# Design review: a nanobody against a RusA family endonuclease

Target sequence: MSNQAPDACSHDRLQLTLPIPPSINHQYATVKGRRILSAEGRSYKQLVGQHILMALAKDPERDRLRALFKSHDLVLFMWFYLRTALRRDLDSGLKITQDGICEALELNDNRVVEIHLYKRIDRKEPHLDVILAPCWDDTE

Starting nanobody sequence: EVQLVESGGGLVQAGGSLRLSCVASGIISSRSFLAWYRQPPGNERDWVATISRGGTFYADSVKGRFTVSRDNAKNTLYLQMNSLEPEDTATYYCWDFNRVIWGQGTLVTVSS

Predicted starting complex, target first:
């Protein structure tokens, strides 16, 4: 099955596969009245950053992509392949994944101006497919 | 349902080597995202190494000395630790990102 980003240029994007993010309750812990990332949340965010940087390093156009990411607004596509159709708000994994990507690439997350979330089912191997691409209509 | 069991820890002299194993009761495949963490005495759990289809990744403090690998036929994740230093003393934990589970840990003590 193709996880093609609609209307995105295929050579101007990074693509990676990640595990499904932990649930919100597992992403955060309360310590002394404050919500902070849990060990599981920190692990996941680190995994995201490692994998986006590796995807970039392996891309033969990596210097061009890095320049595009710094100079253009960005669009983020995420396909959540879940074990069941039940019990998951799609946006519960969005922030931790976006933060991991933006922190690793040294980008402010306000540079992501368009987000597309999709729910799918994969009972055998749940996973998250991600595409980060520049927004070619970068006026406005 | 799925469990991770670490083994191979023990007491070792500085400069020595150990190989840790983490056996999963479920299937490990090339699509698995697996990691080693460690918790030094009195400290928080620190990331050590990660292995996935995307590659292998290491903390700066262990790079060049530790090697993460896996044997999918045996559902086992490994950590080869060479040139051990007293600062490597910790309980080492296996972590499965896909199942969101920790192992119970194996203690490594490096004496000077």
């Amino acid at each position: 099955m193709s996880n093609q980003a609609p209307d995105a240029c295929s050579h101007d994007r990074l693509q990676l596969t990640l595990p499904i993010p932990p649930s919100i309750n597992h992403q955060y812990a309360t310590v002394k009245g404050r919500r902070i990332l849990s060990a599981e949340g920190r692990s996941y965010k680190q995994l995201v950053g490692q994998h986006i940087l590796m995807a970039l390093a392996k891309d033969p156009e990596r210097d061009r992509l890095r320049a595009l990411f710094k100079s253009h607004d960005l669009v983020l596509f995420m396909w959540f392949y879940l074990r069941t159709a039940l019990r998951r708000d799609l946006d519960s994994g969005l922030k931790i994944t976006q933060d991991g990507i933006c922190e690793a690439l040294e980008l402010n997350d306000n540079r992501v101006v368009e987000i597309h979330l999709y729910k799918r089912i994969d009972r055998k191997e749940p996973h998250l497919d991600v595409i980060l691409a520049p927004c070619w209509d970068d006026t406005e | 349902e799925v469990q991770l069991v670490e083994s191979g820890g023990g007491l070792v002299q500085a400069g020595g080597s150990l190989r840790l194993s983490c056996v999963a009761s479920g299937i490990i495949s090339s699509r698995s995202f697996l990691a080693w963490y460690r918790q030094p005495p009195g400290n928080e759990r620190d990331w050590v190494a990660t292995i996935s289809r995307g590659g292998t990744f290491y903390a700066d403090s262990v790079k060049g000395r530790f090697t993460v690998s896996r044997d999918n036929a045996k559902n086992t994740l490994y950590l080869q630790m060479n040139s051990l230093e007293p600062e490597d003393t910790a309980t080492y934990y296996c972590w499965d990102f896909n199942r969101v589970i920790w192992g119970q840990g194996t203690l490594v003590t490096v004496s000077s």

The target was a RusA family crossover junction endodeoxyribonuclease from Nitrospirota. The site combined a helical face, running from E40 to K58, with the neighbouring strand and loop residues T17 to P22 and E125 to H127. Both chains are numbered sequentially, so nanobody positions do not follow an antibody numbering scheme. All structures and outcomes described here were predicted by computation, and none was checked by experiment.

In the starting model, the nanobody's CDR1 placed F33 against target L18, P19, L47 and H51, and R31 in a salt bridge with target E125. CDR2 met the target's Q50 to K58 stretch through S52, G54 and F57, while W95 and F97 of CDR3 covered the end nearer target E40. Framework residues Y37, W47 and W102 also touched the helical face. Each mutant was made from the best design so far, the incumbent, and judged against it.

## CDR2 and CDR3 along the helical face

The G54L mutant, altered in CDR2, came out far behind the starting design in the prediction. The glycine backbone had formed a hydrogen bond with target K58, and with leucine there the nanobody could not be placed reliably. Glycine permits backbone shapes that other residues disfavour, which may have mattered, but the contacts did not establish a cause. The replacement was set aside.

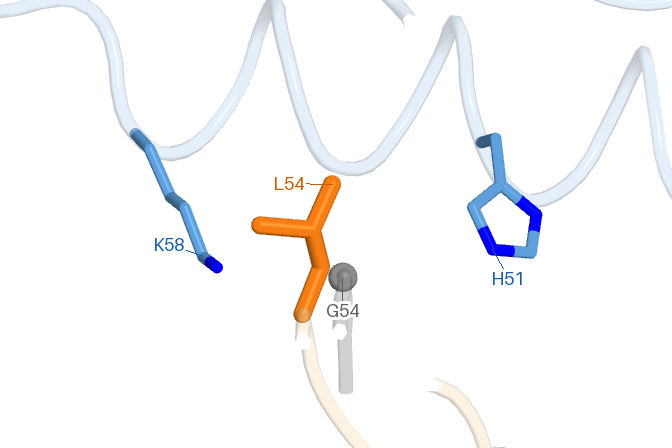
G54L laid onto the earlier design's pose, with the old side chain in gray, the new one in orange, and target H51 and K58 in blue. Each close-up shows one of several predicted models, with close polar atoms joined by dashes; some don't hold up in repeat predictions, and the text doesn't count them.

With G54L/F97Y, which paired the same leucine with a CDR3 replacement, the modelled interface improved, and this mutant became the incumbent. L54 now rested against target H51, M54 and A55, a largely nonpolar patch suited to leucine. Y97 kept the phenylalanine's contacts with target P19, S43 and L47, gave up Y44, and added a hydrogen bond to S43. Nanobody W95 and W102 both lost their contacts with target E40. Since G54L alone had fared so poorly, tyrosine made the difference in this background, perhaps by anchoring CDR3 through its new hydrogen bond. F97Y was never tried alone, so the leucine's own share remained unknown.

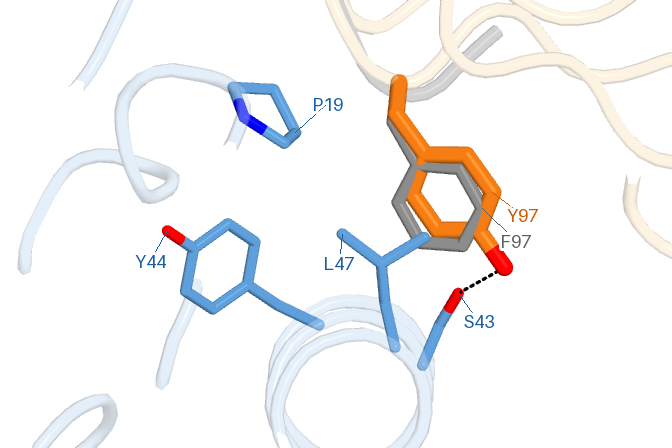
The F97Y replacement beside target P19, S43, Y44 and L47.

R53E, a charge reversal in CDR2, was predicted to be advantageous and was carried forward. The arginine had only grazed target T17, and the glutamate made no lasting contact with the target. Elsewhere, nanobody W95 regained its contact with target E40. A negative charge may suit a loop that lies near target K58 better than a positive one, but the direct contacts at position 53 did not explain the gain.

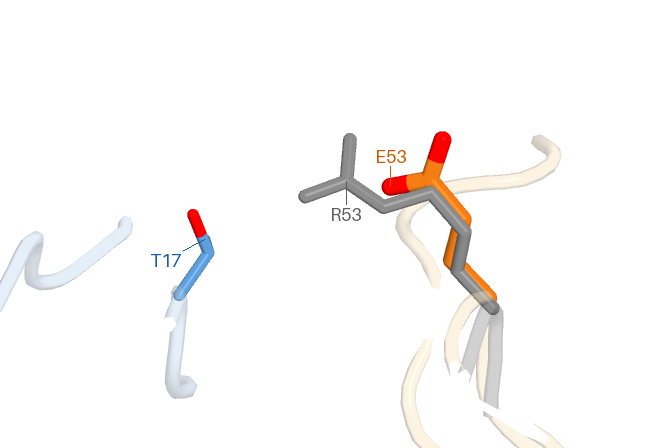
The R53E replacement with target T17.

## The surface around target P19 and L47, and its flanks

Y97N left the design far behind the incumbent, now R53E/G54L/F97Y, in the prediction. Tyrosine had lain against target P19 and L47 while hydrogen bonding to S43, whereas the mutant had no dependable binding arrangement. Asparagine can form hydrogen bonds too, but it probably lacked the reach and broad nonpolar face needed to do both jobs.

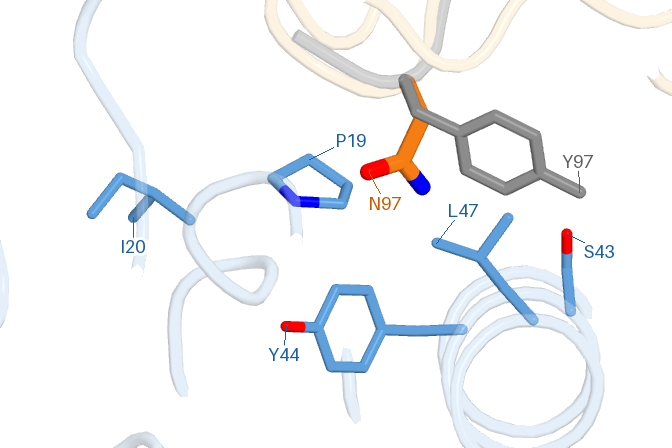
Y97N overlaid on the earlier design's pose, among target P19, I20, S43, Y44 and L47.

The double replacement R31S/L54D was predicted to be severely damaging, and no well-defined complex emerged. Serine could not reproduce the salt bridge from nanobody R31 to target E125. Aspartate put a charge where leucine, in the incumbent, had touched target H51, M54, A55 and K58. The nearby lysine might seem a good partner for it, but any such attraction did not save the pair. Either replacement, or both, could have been responsible.

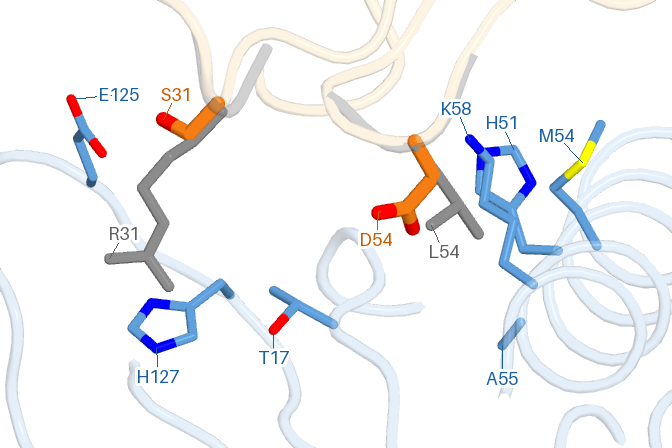
R31S/L54D on the earlier design's pose, with target residues including H51, M54, A55, K58 and E125.

Under L54F/Y97G, the modelled interface deteriorated sharply, leaving the nanobody's position uncertain. Phenylalanine kept position 54 nonpolar but brought a larger, flatter group to the patch around target M54 and A55. Glycine removed the whole side chain that had covered target P19 and L47. That loss was a plausible cause, although the pairing prevented a separate verdict on either replacement.

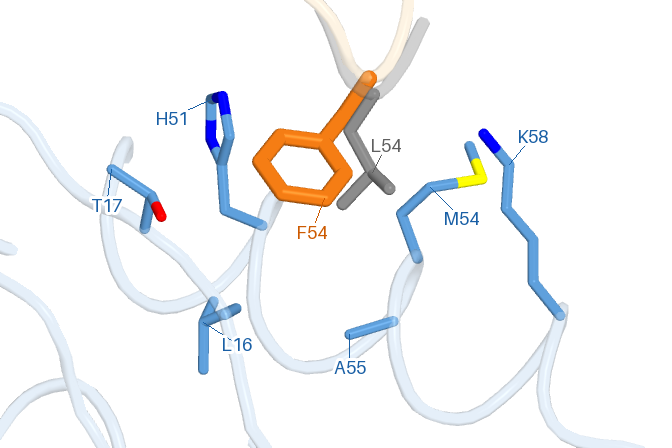
The L54F replacement near target L16, T17, H51, M54, A55 and K58.

F33M, in CDR1, fell far behind the incumbent in the prediction. The phenylalanine had spanned two parts of the site, touching target L18 and P19 on one side and the helical residues L47 and H51 on the other. The methionine mutant could not be positioned with confidence. Nonpolar character alone was apparently insufficient, perhaps because a flexible chain filled this space less well than a rigid ring.

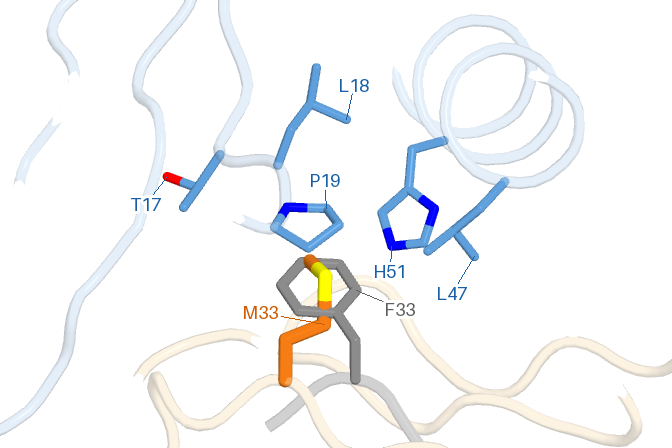
F33M with target T17, L18, P19, L47 and H51.

Methionine in CDR3, as Y97M, was predicted to be highly damaging. The new side chain still lay against target P19 and L47, but the hydrogen bond to S43 was gone. Reaching the same nonpolar neighbours was therefore not enough. The missing hydroxyl, the loss of the ring's shape, or both could account for the result.

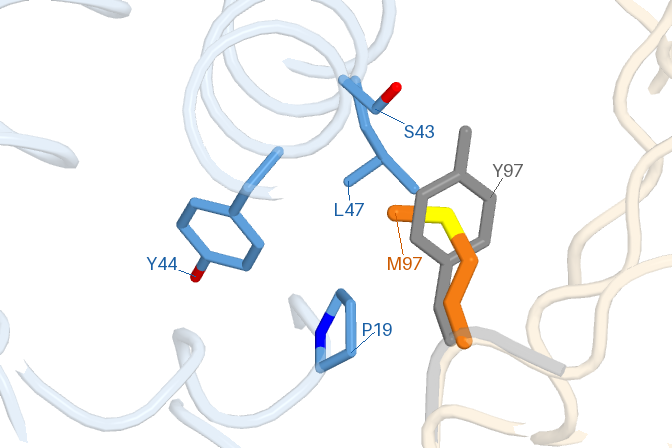
Y97M with target P19, S43, Y44 and L47.

## CDR1, CDR2 and CDR3 around target H51 and L47

The R31Y/S52V mutant came out a long way behind in the prediction and had no reliable placement. Tyrosine removed the positive charge that had paired with target E125. Valine replaced a small hydroxyl side chain, which had touched target H51 and hydrogen bonded to it, with a branched nonpolar one. Each replacement thus took away a polar interaction, and their costs could not be separated.

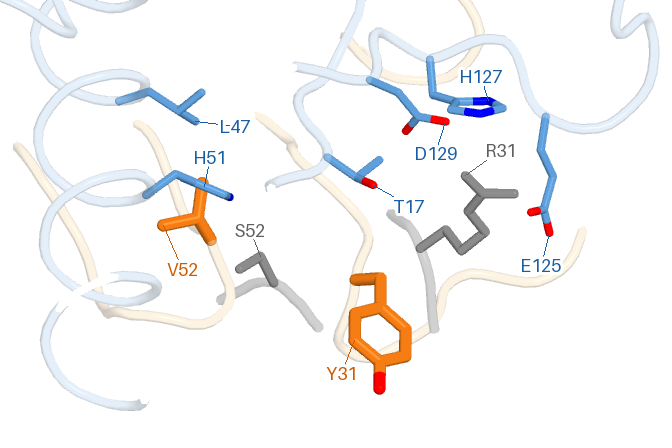
R31Y/S52V with target T17, L47, H51, E125, H127 and D129.

With F33N, the modelled interface deteriorated greatly. Asparagine retained the contact with target L47 but no longer reached L18, P19 or H51. The losses spread into CDR2, where S52 and F57 no longer pressed against target H51 and L54 parted from target A55. A new close contact between nanobody Y37 and target S43 did not compensate. This pattern suggested that the F33 ring also helped to seat the neighbouring loop.

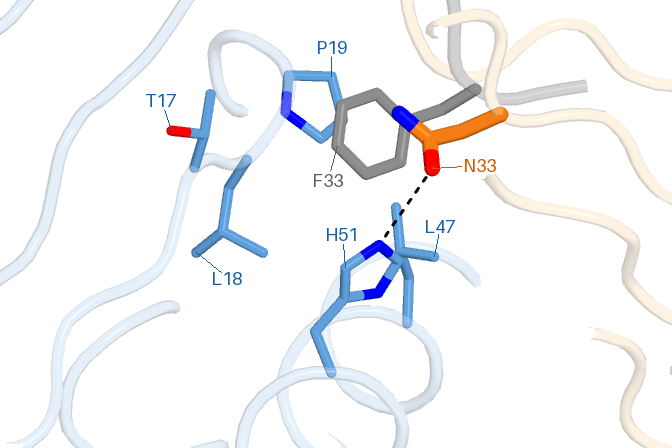
The F33N replacement among target T17, L18, P19, L47 and H51.

F33I/Y97I was predicted to do severe damage, and the model did not settle on a complex. Both rings that had shared target P19 and L47 were exchanged for shorter, branched side chains, and position 97 lost its hydroxyl as well. Isoleucine is strongly hydrophobic, so the result was consistent with a need for particular shapes here, though it could not be assigned to one position.

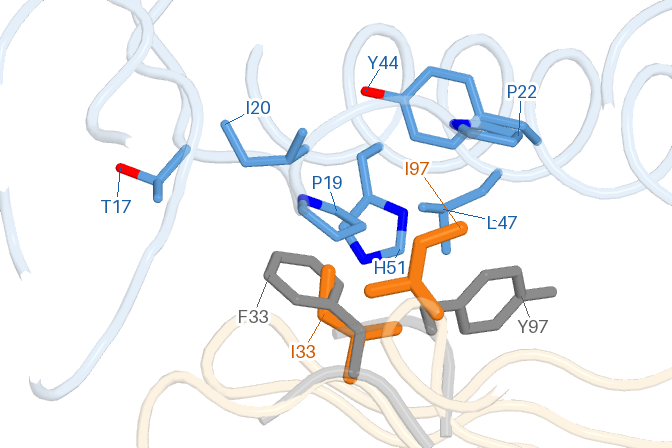
F33I/Y97I laid onto the earlier design's pose, with target residues including P19, Y44, L47 and H51.

Glutamine in both CDR1 and CDR2, as R31Q/F57Q, put the design far behind in the prediction. In the incumbent, R31 had paired with target E125 and F57 had covered target Q50, H51 and M54. The mutant offered no trustworthy geometry to compare. Glutamine supplies neither a charge nor an aromatic face, and either deficiency might have been decisive.

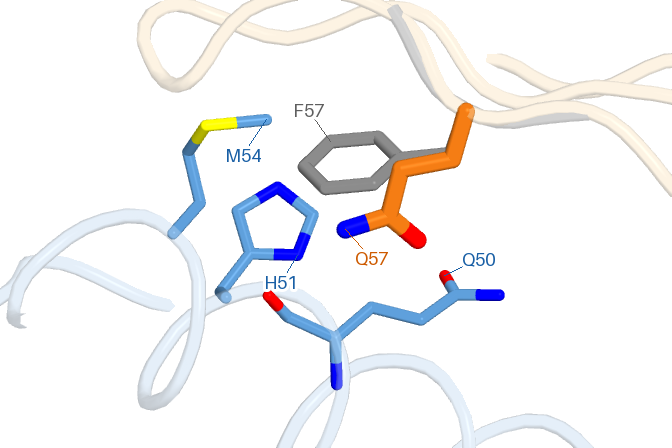
F57Q overlaid on the earlier design's pose, beside target Q50, H51 and M54.

F57Y added only a hydroxyl and was predicted to be strongly damaging. The ring stayed against target Q50 and H51 but lost M54. Nanobody L54 also lost target A55, and R31 no longer fitted closely against target E125. The extra polar group may have been hard to accommodate, shifting the nanobody enough to loosen other contacts. The exchange that had helped at position 97 did not transfer to this setting.

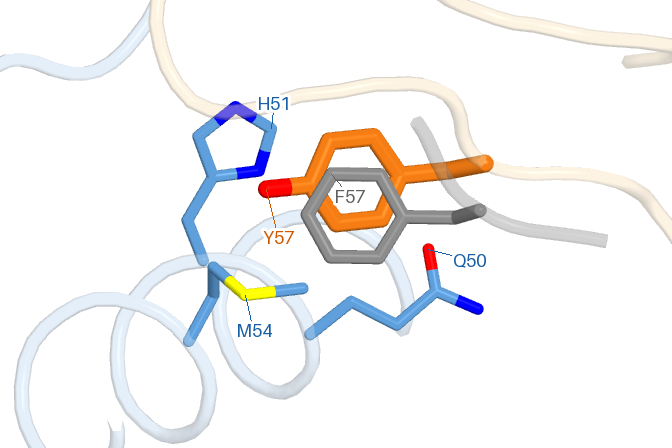
The F57Y replacement with target Q50, H51 and M54.

The modelled interface deteriorated severely with F33Y/Y97E, for which no convincing placement was found. Tyrosine preserved the ring at position 33 but added a hydroxyl in largely nonpolar surroundings. Glutamate brought a charge to the position facing target P19 and L47, where shedding water would probably be costly. Because the replacements came together, this mutant did not show whether Y33 alone would be tolerated.

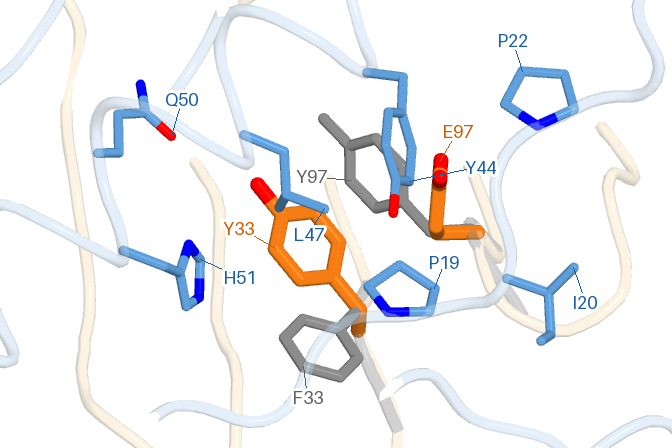
F33Y/Y97E on the earlier design's pose, with target residues including P19, Y44, L47, Q50 and H51.

F33S finished far behind the incumbent in the prediction. Serine only brushed target P19 and H51, and nanobody L54 lost its contact with target A55. The framework gained a close contact from Y37 to target S43 and a hydrogen bond from W102 to target E40. As with F33N, gains at that end of the site seemed unable to make up for the missing central ring.

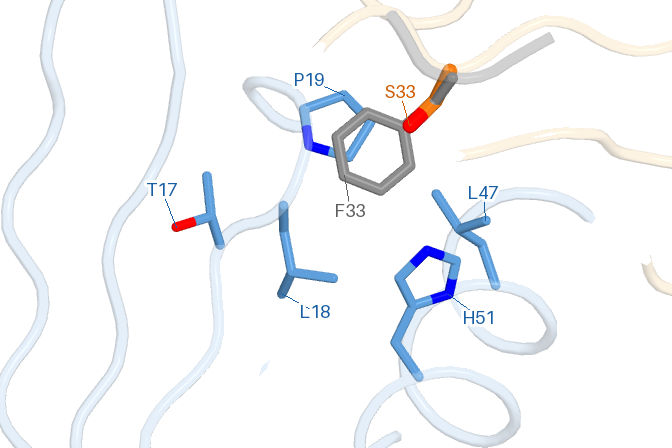
F33S beside target T17, L18, P19, L47 and H51.

The CDR2 replacement S52R was predicted to be very damaging. Serine had fitted closely against target H51 and hydrogen bonded to it, while the arginine mutant had no well-defined binding mode. A long, charged side chain probably could not fit the same space. Unlike R31Y/S52V, this mutant showed that position 52 was sensitive in its own right.

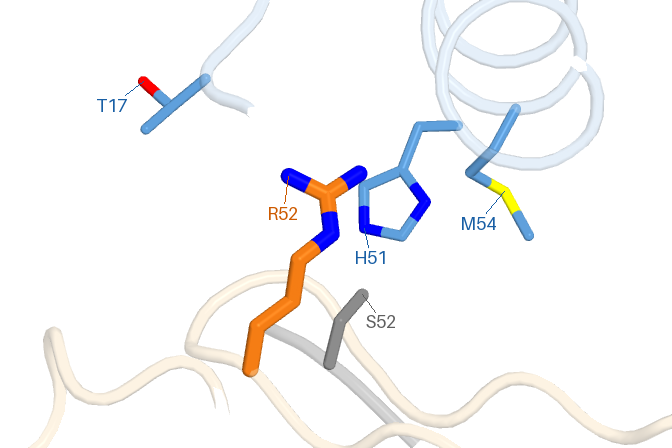
S52R with target T17, H51 and M54.

## CDR3 and the target loop from P19 to P22

With Y97S, the design dropped far behind in the prediction and could not be placed reliably. Serine kept a hydroxyl, but held it much closer to the backbone and had no ring to cover target P19 and L47. Together with Y97N and Y97M, this suggested that neither a small polar group nor a flexible nonpolar chain could stand in for tyrosine.

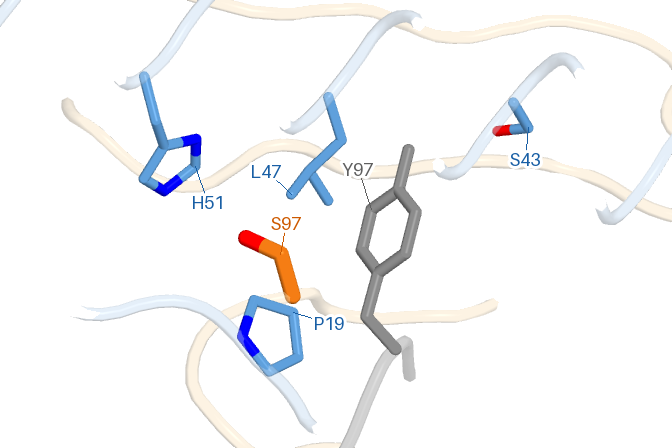
Y97S with target P19, S43, L47 and H51.

With V100K, further along CDR3, the design came out ahead in the prediction, and the replacement was kept. Valine had made only glancing contact with target E40. Lysine reached the target loop instead, lying against P22 and forming a hydrogen bond to the backbone of I20. The gain probably drew on both parts of the side chain, since its hydrocarbon stem suits a proline ring and its amine can donate to a backbone carbonyl. Despite the opposite charges, no salt bridge with target E40 appeared.

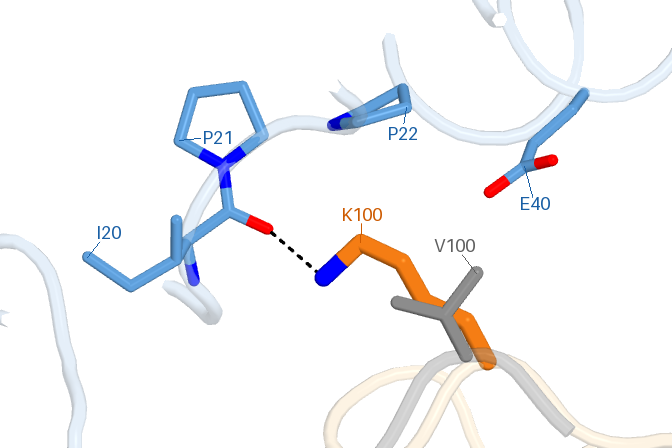
V100K with target I20, P21, P22 and E40.

## The interface as a whole

The best design was R53E/G54L/F97Y/V100K, which came out far ahead of the starting nanobody and had a confidently predicted interface.

Final nanobody sequence: EVQLVESGGGLVQAGGSLRLSCVASGIISSRSFLAWYRQPPGNERDWVATISELGTFYADSVKGRFTVSRDNAKNTLYLQMNSLEPEDTATYYCWDYNRKIWGQGTLVTVSS

In this model, nanobody S29 formed a hydrogen bond to target E125 alongside the R31 salt bridge. Y97 still lay against target P19 and L47, but its hydrogen bond to target S43 was no longer evident, whereas that of nanobody Y37 remained. The tyrosine's value therefore could not be attributed securely to that bond.

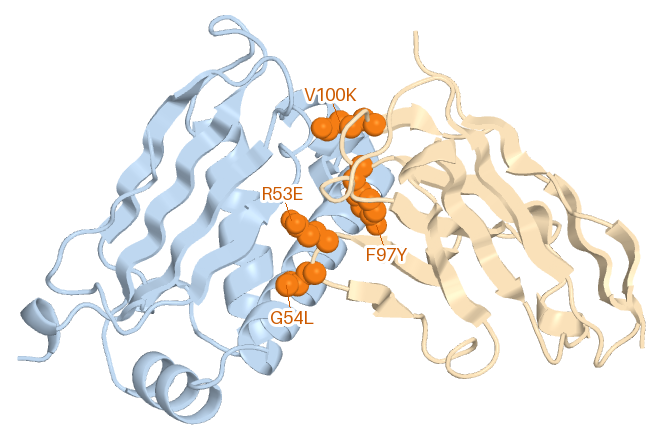
The whole final complex, with the target in pale blue, the nanobody in pale orange, and side chains that differ from the start as orange spheres.

The predictions favoured an aromatic core on the nanobody: F33 spanning target L18, P19, L47 and H51, Y97 over target P19 and L47, and F57 against target Q50, H51 and M54. Around it, they favoured a small hydrogen-bonding serine at position 52 and a lysine at position 100 that could reach the target's I20 backbone and P22. Glutamate was preferred to arginine at position 53, without a direct partner. Leucine at position 54 fitted the patch around target M54 and A55, but succeeded only in the company of Y97. The salt bridge from R31 to target E125 looked worth preserving, although R31 was only ever replaced together with another residue. Nanobody Y37, W47 and W95 supplied further contacts and were never varied.

The predictions weighed against non-aromatic side chains at nanobody positions 33 and 97, even hydrophobic ones, and against arginine at 52 or an added hydroxyl at 57. They favoured keeping the central rings in place and adding contacts at the edge of the site.